Designing a minibinder against flavin reductase

The target is flavin reductase: MTTQITDESLLKDALSQFPAGVVALSATVQDERQVLVASSFSVGISHEPPLVLFSVQKSSSTWPKIKDAPFIGVSVMGEDHHPVCRQLASRDKAKRFNGVETVSGERNDLYISGSPLWLTCSIHREIDAGDHILILLQVEDFRSHSVHKPLVLHRSTFGRLDPL

The starting binder is: SPSPEELALRRKVLARMADLVRSDAEFRAAYEAAVAKSRRKGDSPEDLFNDLLRAYQEYKAPDMSGVFMGPAAQLRILAQ

Structure prediction before any mutation:
Amino acid sequence: MTTQITDESLLKDALSQFPAGVVALSATVQDERQVLVASSFSVGISHEPPLVLFSVQKSSSTWPKIKDAPFIGVSVMGEDHHPVCRQLASRDKAKRFNGVETVSGERNDLYISGSPLWLTCSIHREIDAGDHILILLQVEDFRSHSVHKPLVLHRSTFGRLDPL
Amino acid sequence: SPSPEELALRRKVLARMADLVRSDAEFRAAYEAAVAKSRRKGDSPEDLFNDLLRAYQEYKAPDMSGVFMGPAAQLRILAQ
């Protein structure tokens, strides 16, 4: 019996059926705003201590800079952020924050304005996960702004959440 | 099968990739790695194109983790 090996691109397409939120993880390090964008984000990983998680490529040149900050800002992206998610993640680092308003925390943590939720996080654990690192973040503080509706990623398309 | 609009976008993106392969050693290495992987897997030309498109997207937006844009959406974005 011959089993067809699953094509990596086909698997990624199939996994896009899983709807996800989108977050920006950001901090100011050496007077430079650092940011990465993730949809591999999950809440409710632990309640005591309060843990959330995301994954990042081992090859990231940005994560090593962000992880040096004592606190990291996590901004759940709002529906109006759909034009800037790719910009924030782009290779053109000097232009990442063009037209994007940020709010600085007290200890390097950085936040994106217009977000329904900000989490102030510290690193709880880093776990090897193949070509990625799984990052458990401990939530130290939060601020909600429920007037902003969340951005949804589903089937490779940004969308909005409509209540039933 | 691809529409005429999609074919035009593919040509535009392929031309940009070709320029980048000539001028940027980092992207050239990623491009060649995708080609080598595709040859080992015996990919069709369409599968190879999708792998190259993914390598190009990852080059252009390296700080995008877990965010997957399908080939059609990637093509429109990368052709801009």
């Amino acid at each position: 019996m011959t089993t067809q090996i699953t094509d990596e691109s086909l698997l990624k397409d199939a996994l896009s059926q899983f709807p996800a939120g989108v977050v920006a993880l950001s901090a100011t390090v050496q007077d430079e705003r650092q940011v990465l964008v993730a949809s591999s984000f999950s809440v409710g990983i632990s309640h005591e201590p309060p843990l959330v998680l995301f994954s990042v490529q081992k090859s990231s040149s940005t994560w090593p800079k962000i992880k040096d900050a004592p606190f990291i800002g996590v901004s759940v992206m709002g529906e109006d952020h759909h034009p800037v998610c790719r910009q924030l993640a782009s290779r053109d680092k000097a232009k990442r924050f063009n037209g994007v308003e940020t709010v600085s925390g007290e200890r390097n943590d950085l936040y994106i304005s217009g977000s329904p939720l900000w989490l102030t996080c510290s690193i709880h654990r880093e776990i090897d996960a193949g070509d990625h690192i799984l990052i458990l973040l401990q939530v130290e503080d939060f601020r909600s702004h429920s007037v902003h509706k969340p951005l949804v990623l589903h089937r490779s398309t940004f969308g909005r959440l409509d209540p039933l | 099968s691809p529409s005429p609009e999609e074919l035009a976008l593919r040509r535009k993106v392929l031309a940009r990739m070709a320029d980048l392969v000539r001028s940027d050693a980092e992207f050239r290495a990623a491009y060649e790695a995708a080609v080598a992987k595709s040859r080992r897997k015996g990919d069709s030309p369409e599968d190879l194109f999708n792998d190259l498109l993914r390598a190009y997207q990852e080059y252009k937006a390296p700080d995008m983790s877990g965010v997957f844009m399908g080939p059609a959406a990637q093509l429109r974005i990368l052709a801009q």

Every structure and change in binding described here is computed by a model that assesses predicted interfaces, and none is measured.

What does K37N, in the binder's second helix, do to the complex? Predicted binding stays about the same, so the starting design remains the baseline. The lysine forms a salt bridge with target E8, whereas the shorter, neutral asparagine finds no lasting partner. That bridge seems dispensable here, although new packing by the binder's M64 and F68 could be masking a cost.

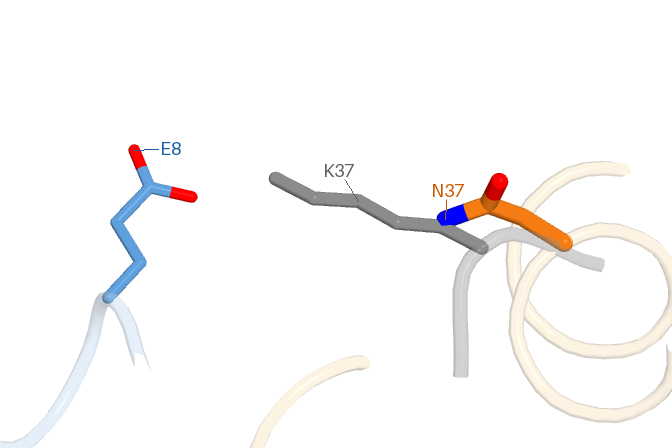
K37N is shown beside target E8, with the old side chain in gray, the new one in orange and the target in blue. In every panel, a dashed line is a polar contact in that particular model; a bond that most other predictions lack is treated as absent in the text.

How does the binder fare with D63F, G66H and M69T, in the loop after its third helix? It comes out far behind in the prediction. In the baseline, D63 pairs with the charge of target R96, hydrogen bonds to target S60 and T62, and makes backbone bonds with target V37 and A89. Phenylalanine cannot replace the polar side-chain interactions, a plausible source of the loss. However, the variant cannot be placed reliably on the target, and the other mutations may share the blame.

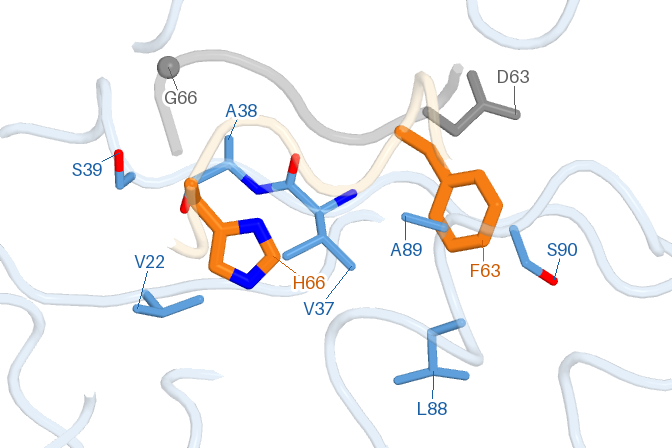
D63F and G66H are overlaid on the baseline pose near target V37, S39 and A89.

Does I77V, in the binder's fourth helix, make a difference? The predicted effect is essentially neutral, and the baseline keeps isoleucine. Both side chains rest against target R86, so this contact apparently tolerates the removal of a methyl group.

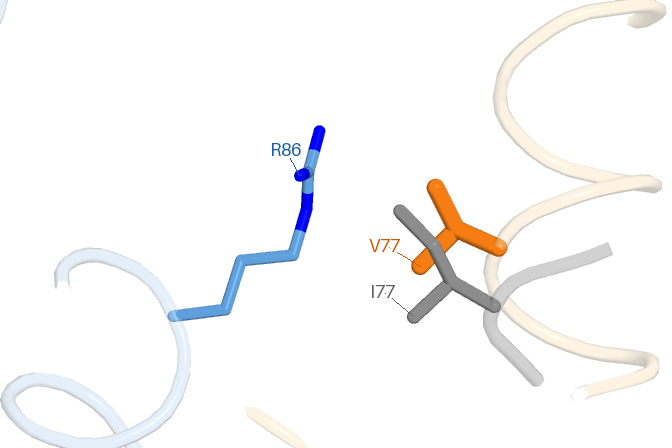
I77V appears next to target R86.

What about E26R in the second helix, Y59H in the third and P62A in the loop? This variant is expected to be a much weaker binder and is set aside. All three original residues meet target R91, E26 through a salt bridge and the two rings through packing. Reversing the charge and shrinking the other side chains could dismantle that arrangement, though no dependable structure is available to confirm it.

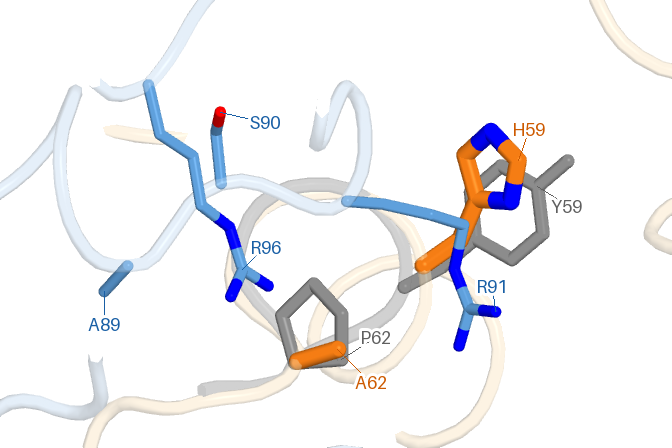
P62A and Y59H are drawn with target A89, S90, R91 and R96.

Suppose the loop takes P62Q, S65W and G70S instead: what follows? The mutations are predicted to destabilize the complex greatly, leaving its geometry uncertain, and are dropped. The binder's S65 lies along a target strand, bonded backbone to backbone with V37 and S39. Tryptophan may be too bulky there, while replacing a proline and a glycine could also change the shapes the loop prefers.

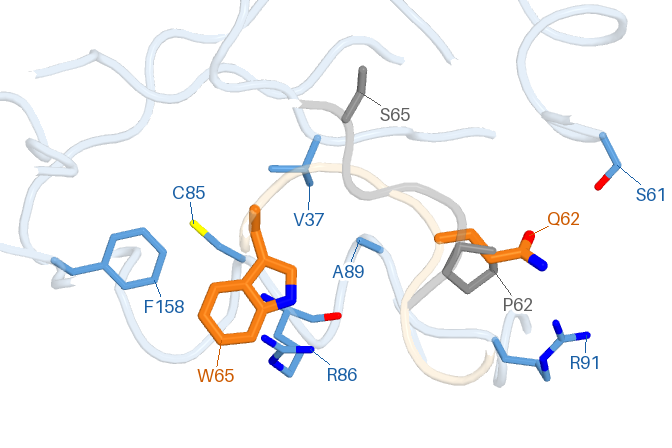
S65W and P62Q are superimposed on the baseline pose near target V37, A89 and R91.

Where do Q57D and Y59W in the binder's third helix, plus P62Y in its loop, leave the design? It falls behind in the prediction, with no trustworthy binding arrangement, and the baseline stands. The binder's Q57 only grazes target R86, but Y59 and P62 both lean on target R91. Larger rings may fit poorly around that arginine, though no mutation is tested separately.

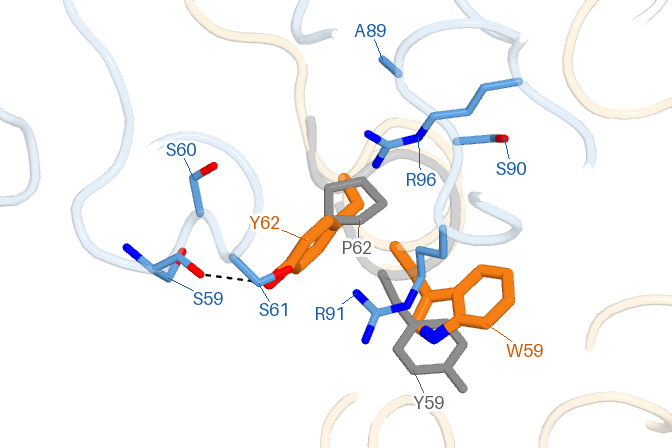
P62Y and Y59W are shown with target residues including S90, R91 and R96.

What happens with the single loop mutation A61Y? The predicted effect is strongly positive, and this variant becomes the baseline. Alanine touches target A89, whereas tyrosine lies against target R86 and S90. Elsewhere, binder P71 gains contact with target D13, and binder M64 leaves R86. The gain belongs to this one mutation, probably because a broad aromatic ring can cover an arginine side chain that a methyl group cannot reach.

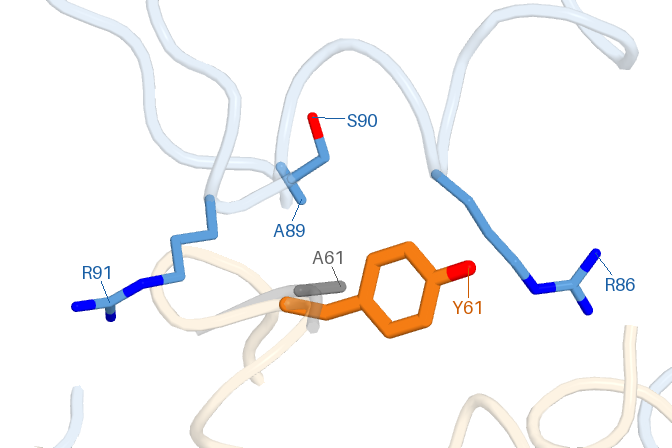
A61Y is pictured among target R86, A89, S90 and R91.

How do Y61M, D63W and V67I, all in the loop, compare with this baseline? They are predicted to destabilize the complex severely and are not kept. The variant has no well-defined placement, so only the old contacts offer clues. It gives up both the ring against target R86 and the aspartate paired with target R96, changes that look more drastic than lengthening the valine beside target S16.

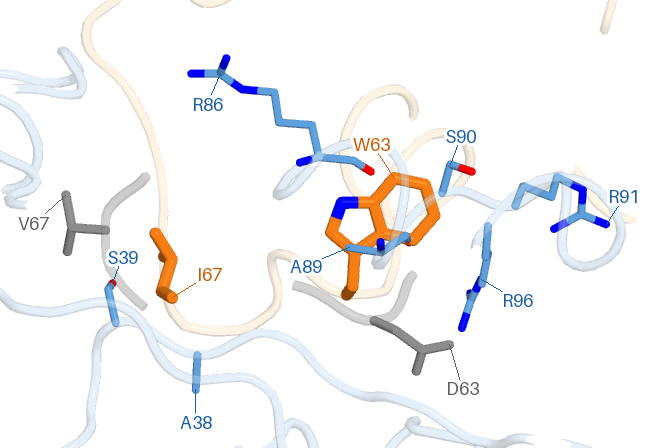
D63W and V67I are laid over the baseline pose near target S39, A89 and R96.

And if the loop carries Y61E, D63L and F68H? A far weaker binder is expected, with an unresolved position on the target, so the baseline holds. The binder's F68 occupies a largely hydrophobic pocket formed by target V22, V37, A38, S39, L153 and F158. The more polar histidine probably suits it less well, but the simultaneous loss of the Y61 ring and the D63 charge prevents singling out a cause.

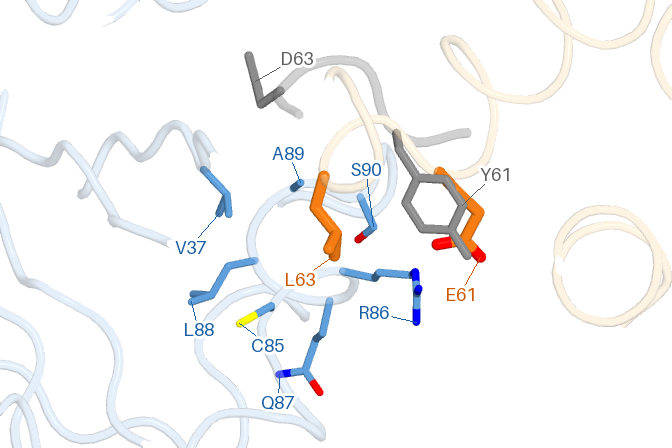
D63L and Y61E are mapped onto the baseline pose beside target V37, R86, A89 and S90.

What comes of S1G at the binder's N terminus, S65Q in the loop and I77L in the fourth helix? The variant is about level in the prediction and is not adopted. Position 1 has no persistent target contact, and leucine meets target R86 as isoleucine does. Q65 preserves the backbone bonds to target V37 and S39, reaches target V56, and moves its side-chain hydrogen bond from the target backbone at S55 to that at Q57. There appears to be room for a longer polar residue.

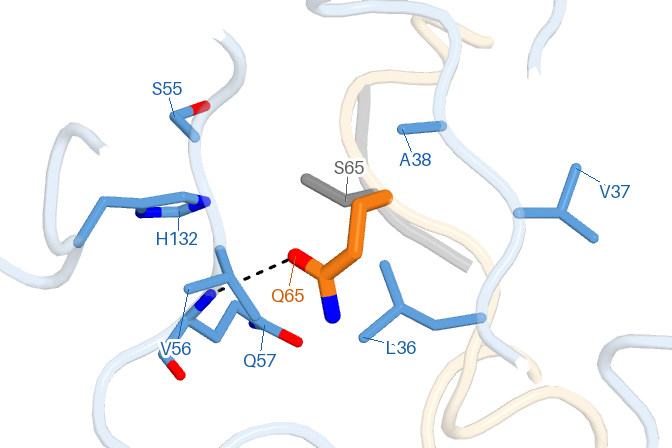
S65Q is shown with target V37, A38, S55, V56 and Q57.

How does the design respond to E26A, R54Y and Y59I, across its second and third helices? The modelled interface deteriorates, and the mutations are discarded. E26 loses its salt bridge to target R91, and R54 loses the one it makes in this baseline to target E8. I59 still touches R91 but lacks tyrosine's hydrogen bond. New packing of Y54 against target K12 and a bridge from binder D24 to R91 seem insufficient compensation.

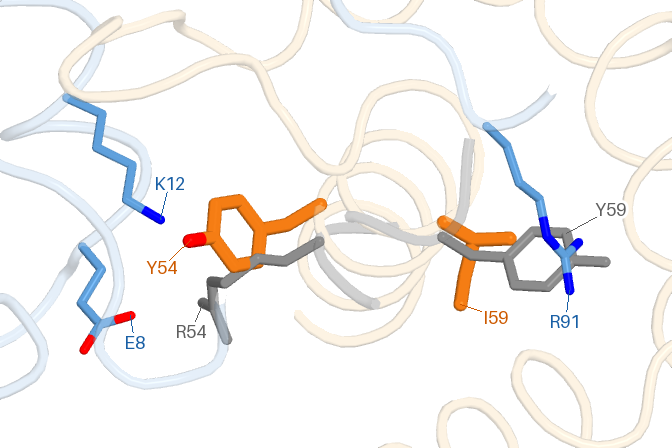
Y59I and R54Y appear with target E8, K12 and R91.

What if S65Q is combined with its loop neighbors V67F and F68Q? This variant comes out ahead in the prediction, and all three mutations enter the baseline. F67 takes over the pocket that F68 occupied, including target V22, V37, L153 and F158. Q68 settles against target L15 and S16 and makes a backbone hydrogen bond to target S156, while Q65 again reaches target V56. Since the earlier variant containing S65Q was neutral, moving the aromatic ring is a tempting explanation, but its contribution is not isolated.

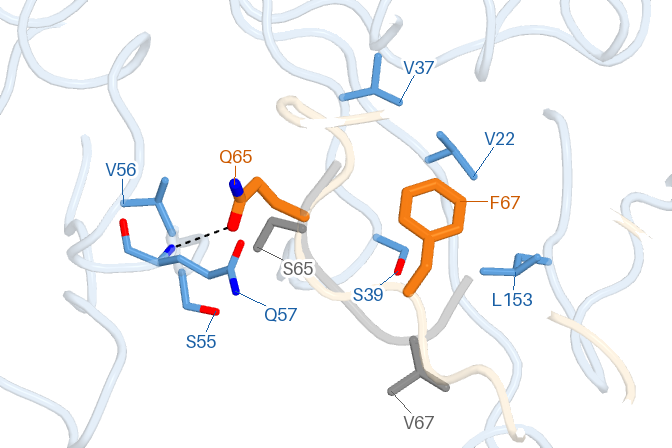
S65Q and V67F are drawn near target V22, V37, V56 and L153.

What is the effect of Y61W, P62W and Q65N on this loop? It is strongly negative in the prediction, so the baseline is unchanged. The contacts do not explain this well: W61 still covers target R86 and S90, W62 touches target R91, and N65 retains the bonds to the target strand. Strain from adjacent tryptophans or the loss of proline's rigidity is possible. A full set of contacts need not mean a comfortable fit.

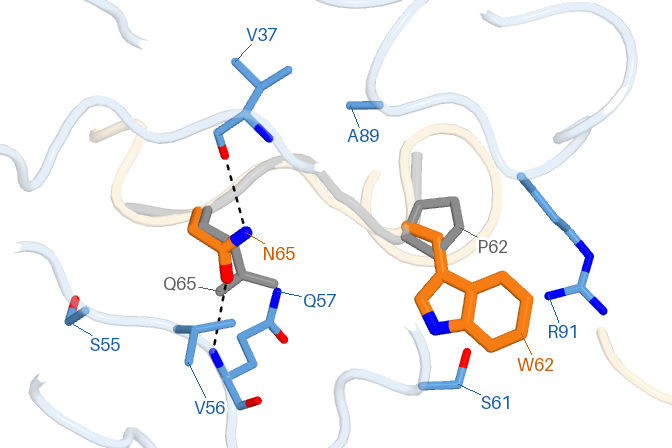
Q65N and P62W are pictured with target V37, Q57, A89 and R91.

How do D47Q, D51R and R54Q, along one face of the third helix, affect binding? Together they are predicted to stabilize the complex, giving a new baseline. Neither aspartate has a steady target partner, but Q47 hydrogen bonds to target D7 and R51 forms a salt bridge with target E8. Q54 replaces a positive charge close to target K12 with a hydrogen bond to it, and binder K37 also bridges to E8. Better matching of charges across this patch probably accounts for the joint gain.

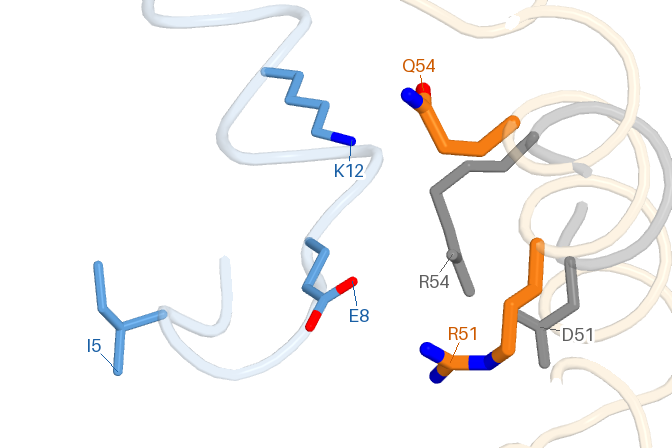
R54Q and D51R are shown alongside target I5, E8 and K12.

What do Q54F, Y59R and K60Y bring to the same helix? The modelled interface deteriorates sharply, and none is retained. F54 only brushes target K12, losing the hydrogen bond, while R59 puts a positive charge beside target R91. Y60 keeps the backbone bond to that arginine. The salt bridges from binder E26 and K37 also disappear, as does the bond from Q47 to target D7, suggesting that both polar patches suffer.

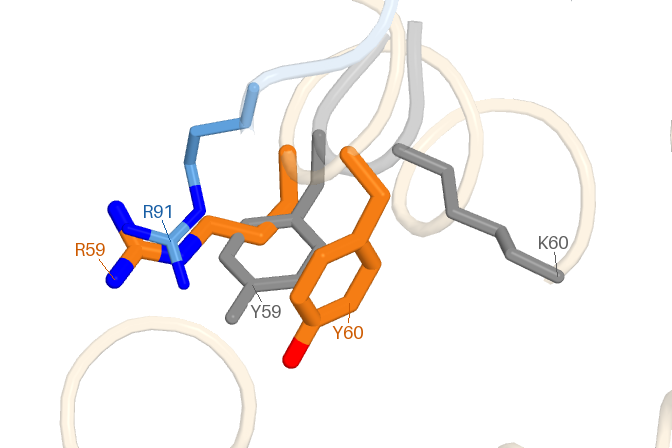
K60Y and Y59R appear beside target R91.

Where does a variant with N50D in the third helix and Q68W and M69F in the loop land? It comes out behind in the prediction and is passed over. D50 adds a hydrogen bond to target S9, W68 keeps target L15 while exchanging S16 for K12, and F69 rests on target S156. These contacts give no clear reason for the decline, though the new acid near the target's D7 and E8, or the added bulk, might carry a cost.

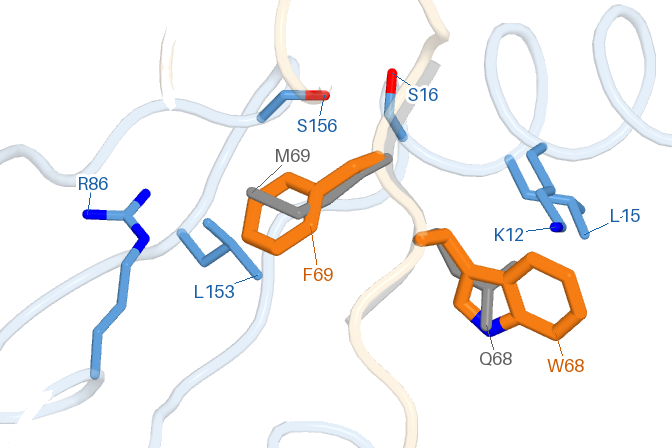
Q68W and M69F are drawn with target K12, L15, S16 and S156.

What does the loop mutation G66M do by itself? The result is expected to be a weaker binder, so glycine stays. G66 barely reaches target S39 and S40, whereas methionine contacts target L153 and F158. Those residues already surround binder F67, so methionine may compete for the pocket, or the loop may need glycine's backbone freedom.

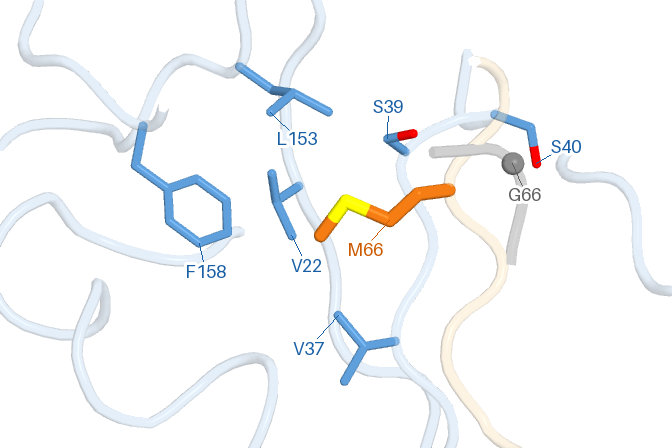
G66M is shown near target S39, S40, L153 and F158.

The best design carries D47Q, D51R, R54Q, A61Y, S65Q, V67F and F68Q, and comes out far ahead of the start in the prediction, with a confidently modelled interface. Its sequence is: SPSPEELALRRKVLARMADLVRSDAEFRAAYEAAVAKSRRKGDSPEQLFNRLLQAYQEYKYPDMQGFQMGPAAQLRILAQ

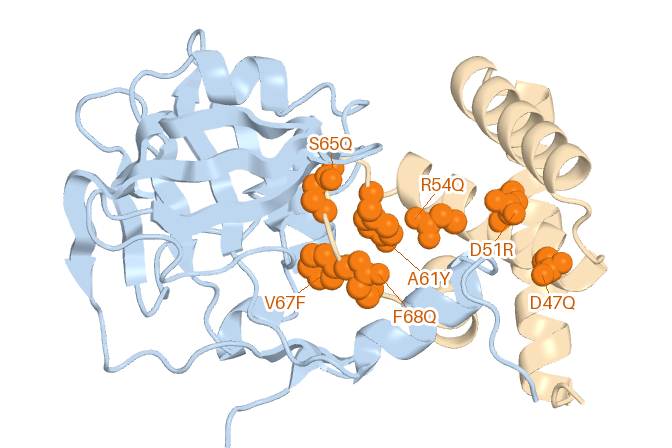
The whole final complex has the target in pale blue and the binder in pale orange, with side chains that differ from the start as orange spheres.

Against this target, the predictions favor a binder loop that pairs its backbone with target V37, S39 and A89 and presents well-placed aromatic rings. Tyrosine at binder position 61, against target R86 and S90, has the clearest support. A phenylalanine is favored in the pocket around target V22, L153 and F158, best supplied from position 67 with glutamines at 65 and 68. The predictions also favor keeping binder G66, along with P62 and the D63 that pairs with target R96, although the latter two are only ever changed alongside other residues.

On the binder's helices, the preferred pattern is polar complementarity: E26 and Y59 around target R91, glutamine at 47 and arginine at 51 facing target D7 and E8, and a neutral hydrogen-bonding residue at 54 facing target K12. The predictions argue against positive charges beside target R91, hydrophobic replacements for binder D63, and indiscriminate bulk in the loop, where every variant containing a new tryptophan falls behind.